Single-swap variants of a nanobody against the CheW-like protein from Nitrospirillum amazonense

Target, CheW-like protein (possibly one domain of it): MAEDGVLLTMERTGRERPALREVFIVVTDMSGRRHALAPSFIAGISDADDTAMNACVTLRTGAVLLITESLDALMSRLGACQR

Starting nanobody, the first template: QVQLQESGGGLVQAGGSLRLSCAASGRTISDLRMGWYRQAPGKERELVATISDLGVINYADSVRGRFTIARDNAKNTVYLQMNSLNPEDTAVYYCNAAEVNYEIYRVTNYWGQGTQVTVSS

Folding the sequences together gives this model.
């Protein structure tokens, strides 16, 4: 068992940056309403328009949001490395 | 179909003000989300301000407190009042109208041709 890996993670990353790993992202839908979303609740993201200016976000609940930013912009904010 | 025509751009000294107008034709804007975007040379087009069909307003952080968006549905026009301008505000400003179809989860975006705003120091 790699005890140094576990302890190092808990000591350094957990202490200094625990809130950032769990930070909700805020998106604004097309009506102007803001939504704070946990990244883990996003089931999928697709383009909502032909010019790729808006995204359609599907939540694990099945709810759908049309948002003011593009799929590419949202993916950038989510950080592909957060998996 | 909606056509958008911007006006009010020009050259202004830093600290000055300009008011942009966007006249819409072809249909009413009352059920459209309206907005202003800008694009400086060598940069991507960025959102400046939006106003929903219900009147809910959002601003980019860089302009909050200095710019004001307003819509006048009776005149089919949207405005952007720009105060305390600085050289970083220099860009082509585009009016945007967005039509949302909630049945198929699609957005249709309409754009004006843009108006140049140049802020000199």
């Amino acid at each position: 068992m790699a005890e140094d890996g576990v302890l190092l993670t808990m000591e350094r990353t957990g202490r200094e940056r625990p809130a950032l790993r769990e930070v909700f992202i805020v998106v604004t839908d097309m009506s102007g309403r803001r939504h704070a979303l946990a990244p883990s609740f996003i089931a999928g993201i697709s383009d909502a328009d032909d010019t790729a200016m808006n995204a359609c976000v599907t939540l694990r609940t099945g709810a759908v949001l049309l948002i003011t930013e593009s799929l590419d912009a949202l993916m950038s904010r989510l950080g592909a490395c957060q998996r | 179909q909606v056509q958008l025509q911007e006006s009010g751009g020009g050259l202004v000294q830093a600290g000055g003000s300009l008011r942009l107008s966007c006249a819409a034709s072809g249909r009413t804007i009352s059920d459209l989300r309206m907005g202003w975007y800008r694009q400086a040379p060598g940069k991507e087009r960025e959102l400046v301000a939006t106003i929903s069909d219900l009147g809910v307003i959002n601003y980019a952080d860089s302009v909050r407190g200095r710019f004001t968006i307003a819509r006048d549905n009776a005149k089919n026009t949207v405005y952007l009042q720009m105060n305390s301008l600085n050289p970083e505000d220099t860009a082509v400003y585009y009016c945007n109208a967005a039509e949302v179809n909630y049945e198929i989860y699609r957005v249709t975006n309409y754009w004006g041709q843009g108006t140049q705003v140049t802020v000199s120091s």

Every structure and binding effect described here was computed, not measured, so whether any of these designs really binds is unknown. Residues are numbered sequentially along each chain as shown, not by an antibody scheme.

1. The first variant carried a V to M swap at position 100, in CDR3 of the binder. In the template, V100 rested against M30 of the target. The swap was disfavored by the calculation, and V100 stayed. The modelled M100 kept M30 and added target L66, but elsewhere the binder's R106 lost its hydrogen bond to the backbone of target A48, and V107 and N109 both lost contact with target N54. The longer side chain was probably harder to fit without disturbing its neighbors.

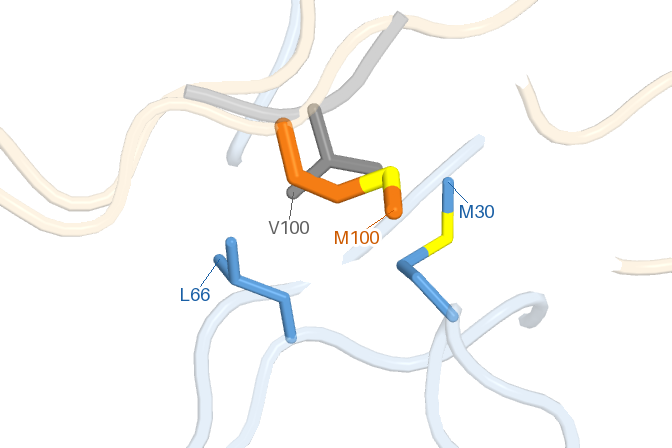
Close-up of V to M at position 100, with the old side chain in gray, the new one in orange, and target residues M30 and L66 in blue. Dashes in these pictures mark polar contacts in a single prediction; the text follows the consensus of the predictions, so the two can differ.

2. Next came S to R at position 52, in CDR2. S52 sat against target S31 and hydrogen-bonded to its backbone. Predicted binding was reduced, so the template was kept. R52 held on to both of those contacts and gained no others, while the nearby V56 of the binder lost its contact with target G32. A likely reading is that a small side chain already did this job, and a long, charged one added bulk without a new partner.

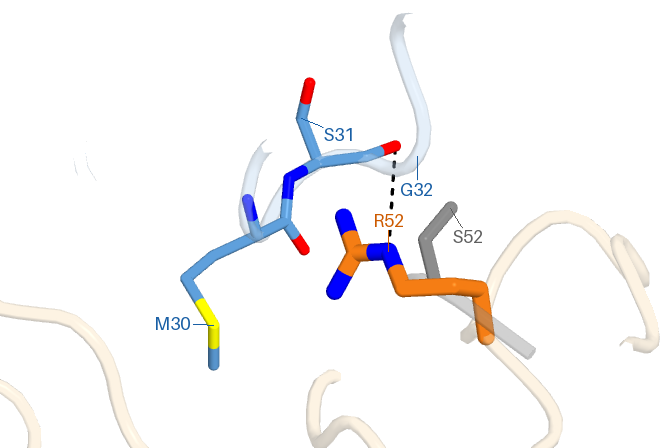
Close-up of S to R at position 52, with target residues M30, S31 and G32.

3. This variant returned to position 100 with a V to F swap, again replacing the small side chain that touched target M30. It was computed to be strongly unfavorable, and V100 remained in place. F100 still met M30, and binder R33 gained contact with target T68, but Y102 of the binder lost target L66 and N109 lost its hydrogen bond to target N54. The bulk of the aromatic ring is a plausible cause, since the contact with M30 itself survived.

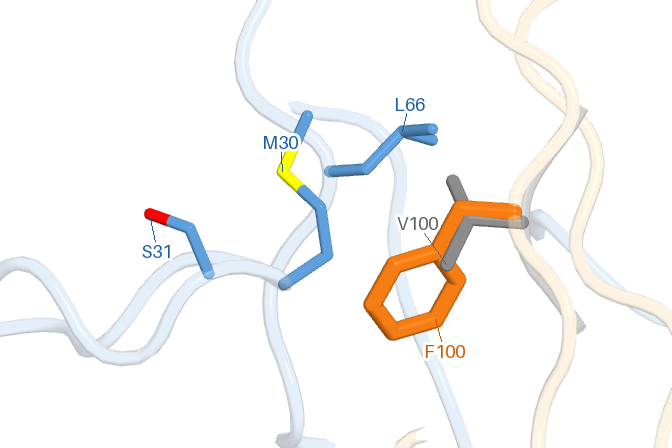
Close-up of V to F at position 100, with target residues M30, S31 and L66.

4. At position 107, also in CDR3, V was replaced by T. V107 lay against target M30 and N54, and its backbone hydrogen-bonded to the backbone of target A48. The calculation disfavored the swap, and V107 was retained. T107 kept M30 and the backbone pairing and gained a hydrogen bond to target D49, but it no longer touched N54. T is close to V in size but more polar, so the new hydrogen bond may not have repaid the loss of a greasy surface.

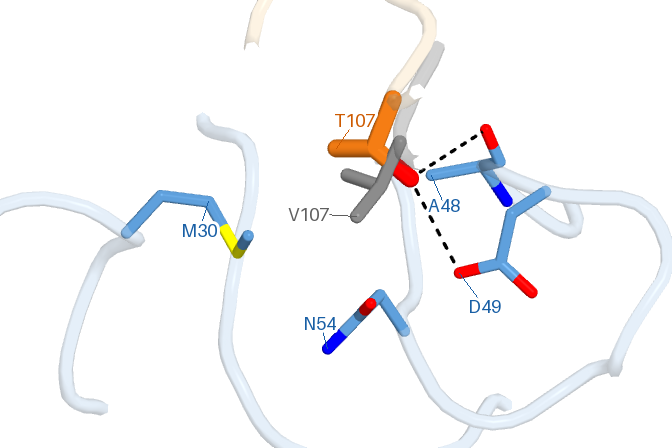
Close-up of V to T at position 107, with target residues M30, A48, D49 and N54.

5. A third variant at position 100 put N in place of V, where the template's side chain touched target M30. Predicted binding was reduced, and the template did not change. On contacts alone this is surprising: N100 reached both M30 and L66 of the target, binder D53 and L54 both gained contact with target S31, and Y105 gained target C56. The probable cost is polarity, because N placed a polar group against the greasy side chains of M30 and L66.

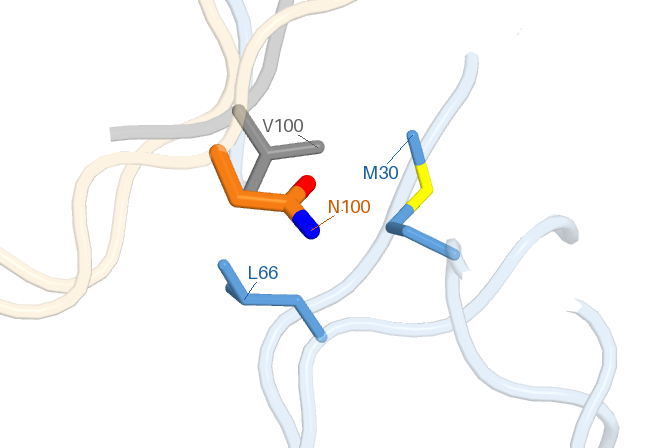
Close-up of V to N at position 100, with target residues M30 and L66.

6. Attention moved to position 109, near the end of CDR3, with a swap from N to L. N109 made hydrogen bonds to D49 and N54 of the target. Predicted binding was essentially unchanged, and N109 was kept. L109 gave up both hydrogen bonds and lay against target D49 and M53 instead, while binder R106 lost its bond to the backbone of A48 and V107 lost N54. Greasy contact with M53 may have roughly offset the lost polar contacts.

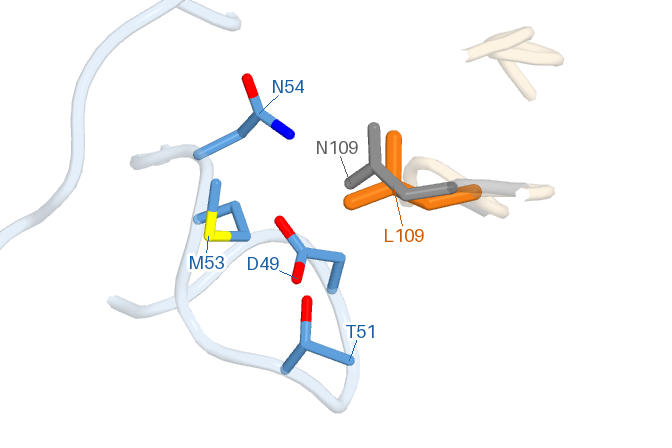
Close-up of N to L at position 109, with target residues D49, T51, M53 and N54.

7. The R to L swap at position 106 replaced a charged CDR3 residue. R106 formed a salt bridge with target D50, hydrogen-bonded to the backbone of A48, and lay against A48 and D49. The swap was computed to be unfavorable, and R106 stayed. L106 had only faint contact with target A48 and L66. The simplest inference is charge: L cannot pair with the acidic D50, and it found little to replace that partner.

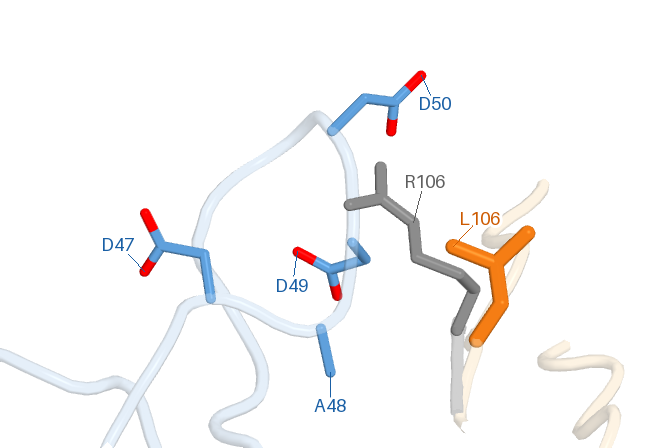
Close-up of R to L at position 106, with target residues D47, A48, D49 and D50.

8. In CDR2, V was swapped for I at position 56, where the template's side chain touched target G32. The calculation favored this variant, and I56 was carried into the template. The listed contact was the same as before, with G32 and nothing else. I is slightly larger than V and just as greasy, so it may simply cover G32 a little better, though the contacts alone do not show this.

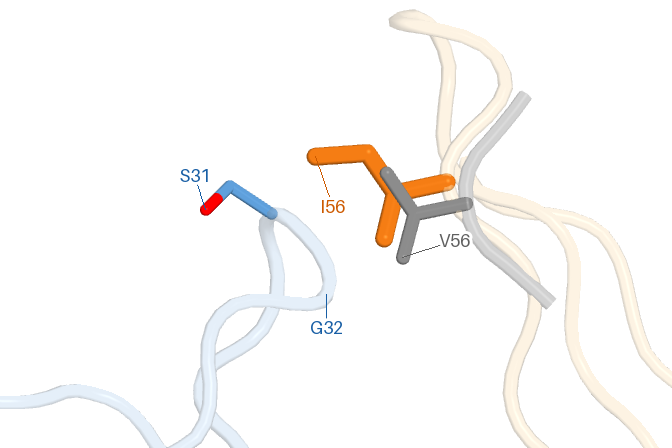
Close-up of V to I at position 56, with target residues S31 and G32.

9. With I56 in place, position 107 was revisited with V to Y. V107 still touched target M30 and N54 and paired backbone to backbone with A48. Predicted binding was greatly reduced, and V107 was kept. The model could not place this variant on the target with any confidence, so its contacts cannot be read. Y is much larger than V, and the space here probably cannot take it.

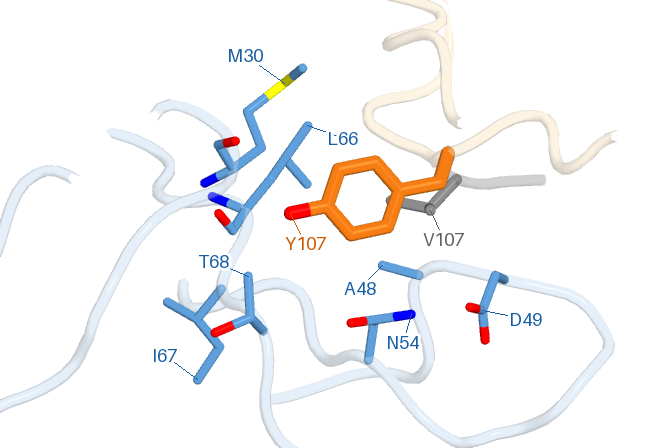
Close-up of V to Y at position 107, with target residues M30, A48, D49, N54, L66, I67 and T68.

10. Position 109 was tested again, this time with N to E, replacing the side chain that hydrogen-bonded to target D49 and N54. The swap was disfavored by the calculation, and N109 remained. E109 hydrogen-bonded to target T51 and N54 but put its negative charge close to that of D49, and binder R106 lost its bond to the backbone of A48. Repulsion between like charges is the likely reason.

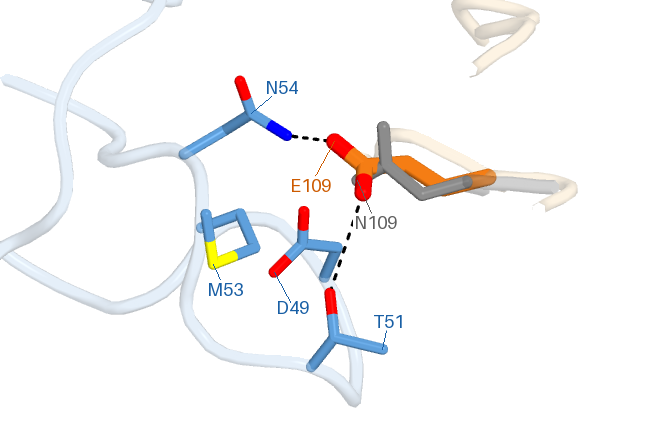
Close-up of N to E at position 109, with target residues D49, T51, M53 and N54.

11. The Y to F swap at position 105, in CDR3, removed only a hydroxyl group from a side chain that lay against target V64. Predicted binding barely moved, and Y105 was kept. F105 made the same contact with V64. This suggests that the hydroxyl contributed little, which fits a greasy neighbor such as V64.

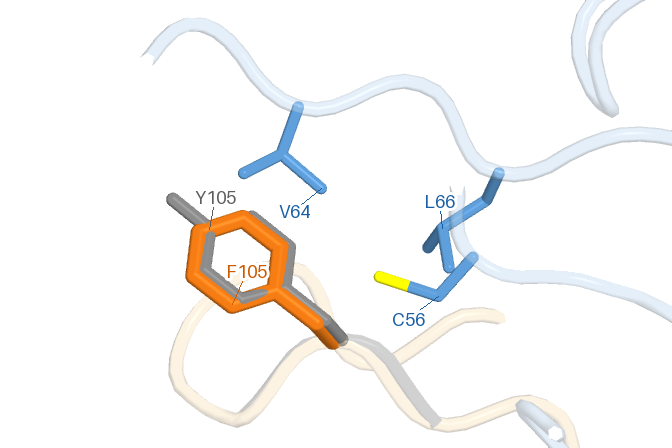
Close-up of Y to F at position 105, with target residues C56, V64 and L66.

12. Another variant at position 109 changed N to H, again starting from the hydrogen bonds to target D49 and N54. Predicted binding was improved, and H109 joined I56 in the template. H109 kept the bond to N54 and also lay against D49 and M53. Elsewhere, binder R33 gained target T68, and D53 and L54 gained S31, while N58 lost a bond to the backbone of G32. H is both polar and aromatic, which may let it serve N54 and M53 together.

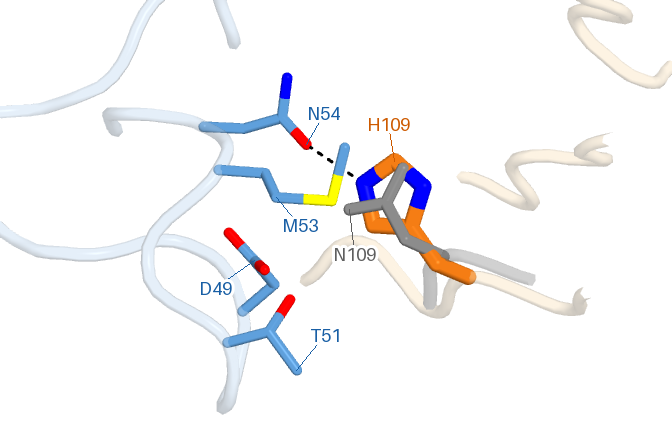
Close-up of N to H at position 109, with target residues D49, T51, M53 and N54.

13. V107 was then cut down to A. The template's side chain touched target M30 and N54, alongside the backbone pairing with A48. This variant was computed to be strongly unfavorable, and V107 stayed. A107 kept only the backbone pairing. Y105 gained target C56, but binder R33, D53 and L54 lost the contacts that had appeared with H109. The small A side chain probably left M30 and N54 uncovered.

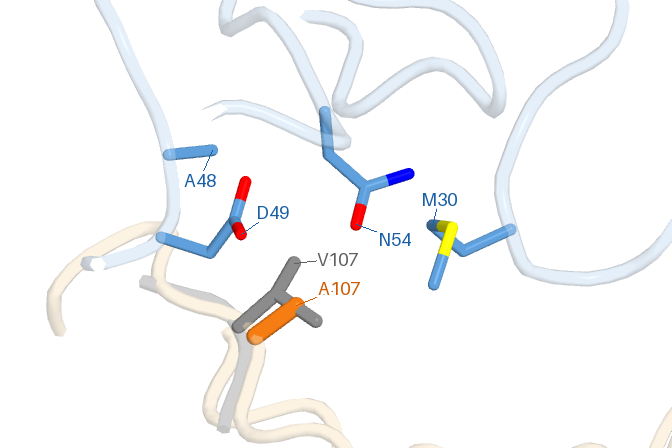
Close-up of V to A at position 107, with target residues M30, A48, D49 and N54.

14. In CDR1, R was swapped for Y at position 33, where the binder's side chain lay against M30 and T68 of the target. Predicted binding was reduced, and R33 was retained. Y33 touched the same two residues, while binder D53 and L54 lost their contacts with target S31. Nothing at position 33 itself explains the result; the losses in CDR2 may be part of it.

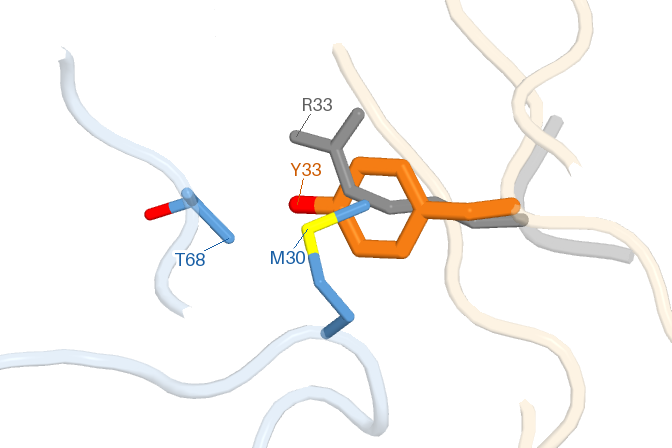
Close-up of R to Y at position 33, with target residues M30 and T68.

15. Position 56 came up again with I to L, in a template where I56 touched target G32. The calculation disfavored the swap, and I56 was kept. L56 still met G32, but binder D53 lost its hydrogen bond to target S31. I and L are equally greasy and equal in size, so the difference probably lies in side-chain shape.

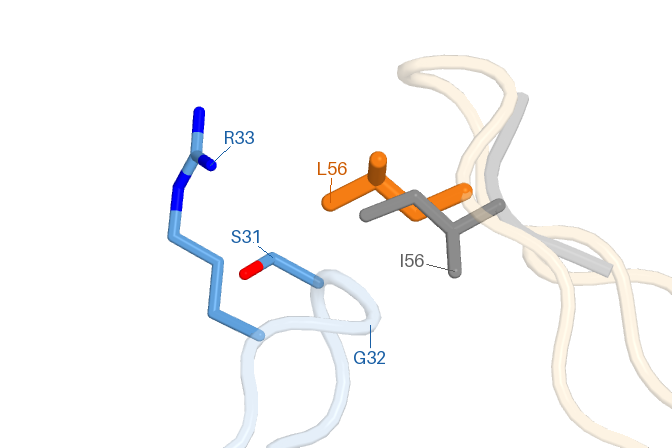
Close-up of I to L at position 56, with target residues S31, G32 and R33.

16. At position 105, Y gave way to P. Y105 touched target V64. The variant was favored by the calculation, and P105 entered the template with I56 and H109. P105 met C56, V64 and L66 of the target, and Y102 of the binder gained V64, L65 and a hydrogen bond to the backbone of L66. In exchange, R106 lost its bonds to the backbones of D47 and A48. A compact, greasy residue seems to suit this greasy patch, and the gains at Y102 may matter as much.

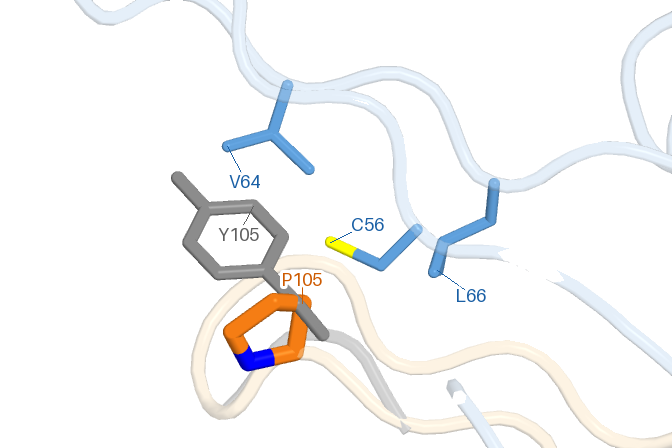
Close-up of Y to P at position 105, with target residues C56, V64 and L66.

17. The V to Y swap at position 107 was repeated in this newer template, where V107 touched target M30, A48, N54 and L66 and kept its backbone pairing with A48. Predicted binding was again greatly reduced, and V107 stayed. As before, the model gave no trustworthy placement on the target. The changed surroundings did not make room for Y, which again points to size.

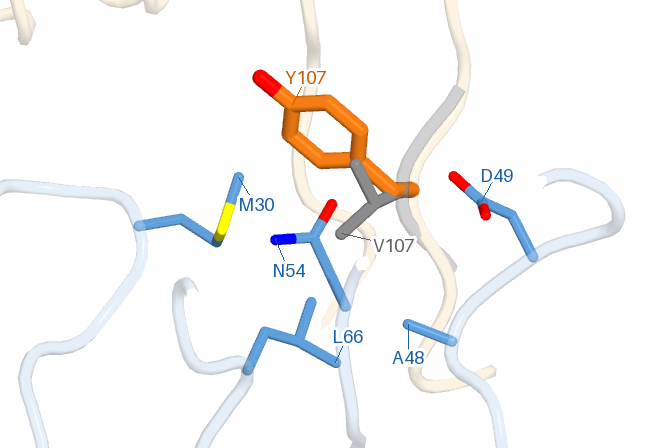
Close-up of V to Y at position 107 in the newer template, with target residues M30, A48, D49, N54 and L66.

18. The last variant changed H to Y at position 109. H109 lay against target D49 and M53 and hydrogen-bonded to N54. The swap was computed to be unfavorable, and H109 was kept. Y109 held all of these contacts and lay against N54 as well, but W111 of the binder lost M53. The contacts at position 109 do not explain the drop; the larger ring may have crowded W111.

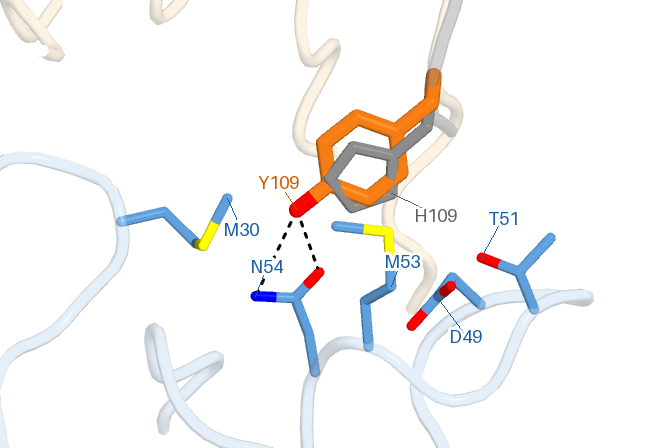
Close-up of H to Y at position 109, with target residues M30, D49, T51, M53 and N54.

The best design is therefore the template left after the last variant, with three swaps from the start: V to I at 56, N to H at 109 and Y to P at 105. Its predicted binding is much better than that of the starting nanobody, and its interface is modelled with confidence.

Final nanobody: QVQLQESGGGLVQAGGSLRLSCAASGRTISDLRMGWYRQAPGKERELVATISDLGIINYADSVRGRFTIARDNAKNTVYLQMNSLNPEDTAVYYCNAAEVNYEIPRVTHYWGQGTQVTVSS

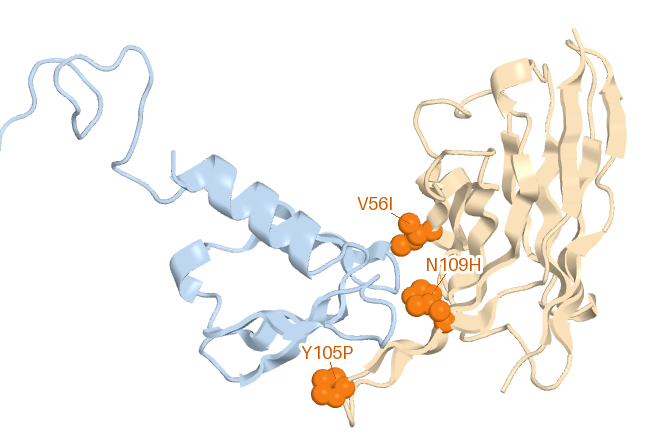
The whole final complex, with the target in pale blue, the binder in pale orange, and the side chains that differ from the start as orange spheres.

What this target wants from a binder

The predictions favor a greasy CDR3 core against target M30, V64 and L66. Position 107 is the most demanding: V was preferred to the smaller A, the more polar T and the much larger Y. Position 100 also favored V, with M, N and especially F computed to be worse, so bulk and polarity are both best avoided there. At 105, losing the hydroxyl of Y made little difference, while compact P was favored.

Position 109 faces a mixed patch of D49, M53 and N54. H, polar and aromatic, was the best choice tried; N and L were about equal, and E, which brings a negative charge near D49, is to be avoided. Y fell short of H for reasons the contacts leave open.

In CDR2, the predictions favor I at 56 against G32, over both V and L, and a small S at 52 beside S31. R at 33 was preferred to Y, without a clear cause. R at 106 was better than L when its salt bridge with D50 was present, but in the final model R106 has no listed contact, so its present value is uncertain.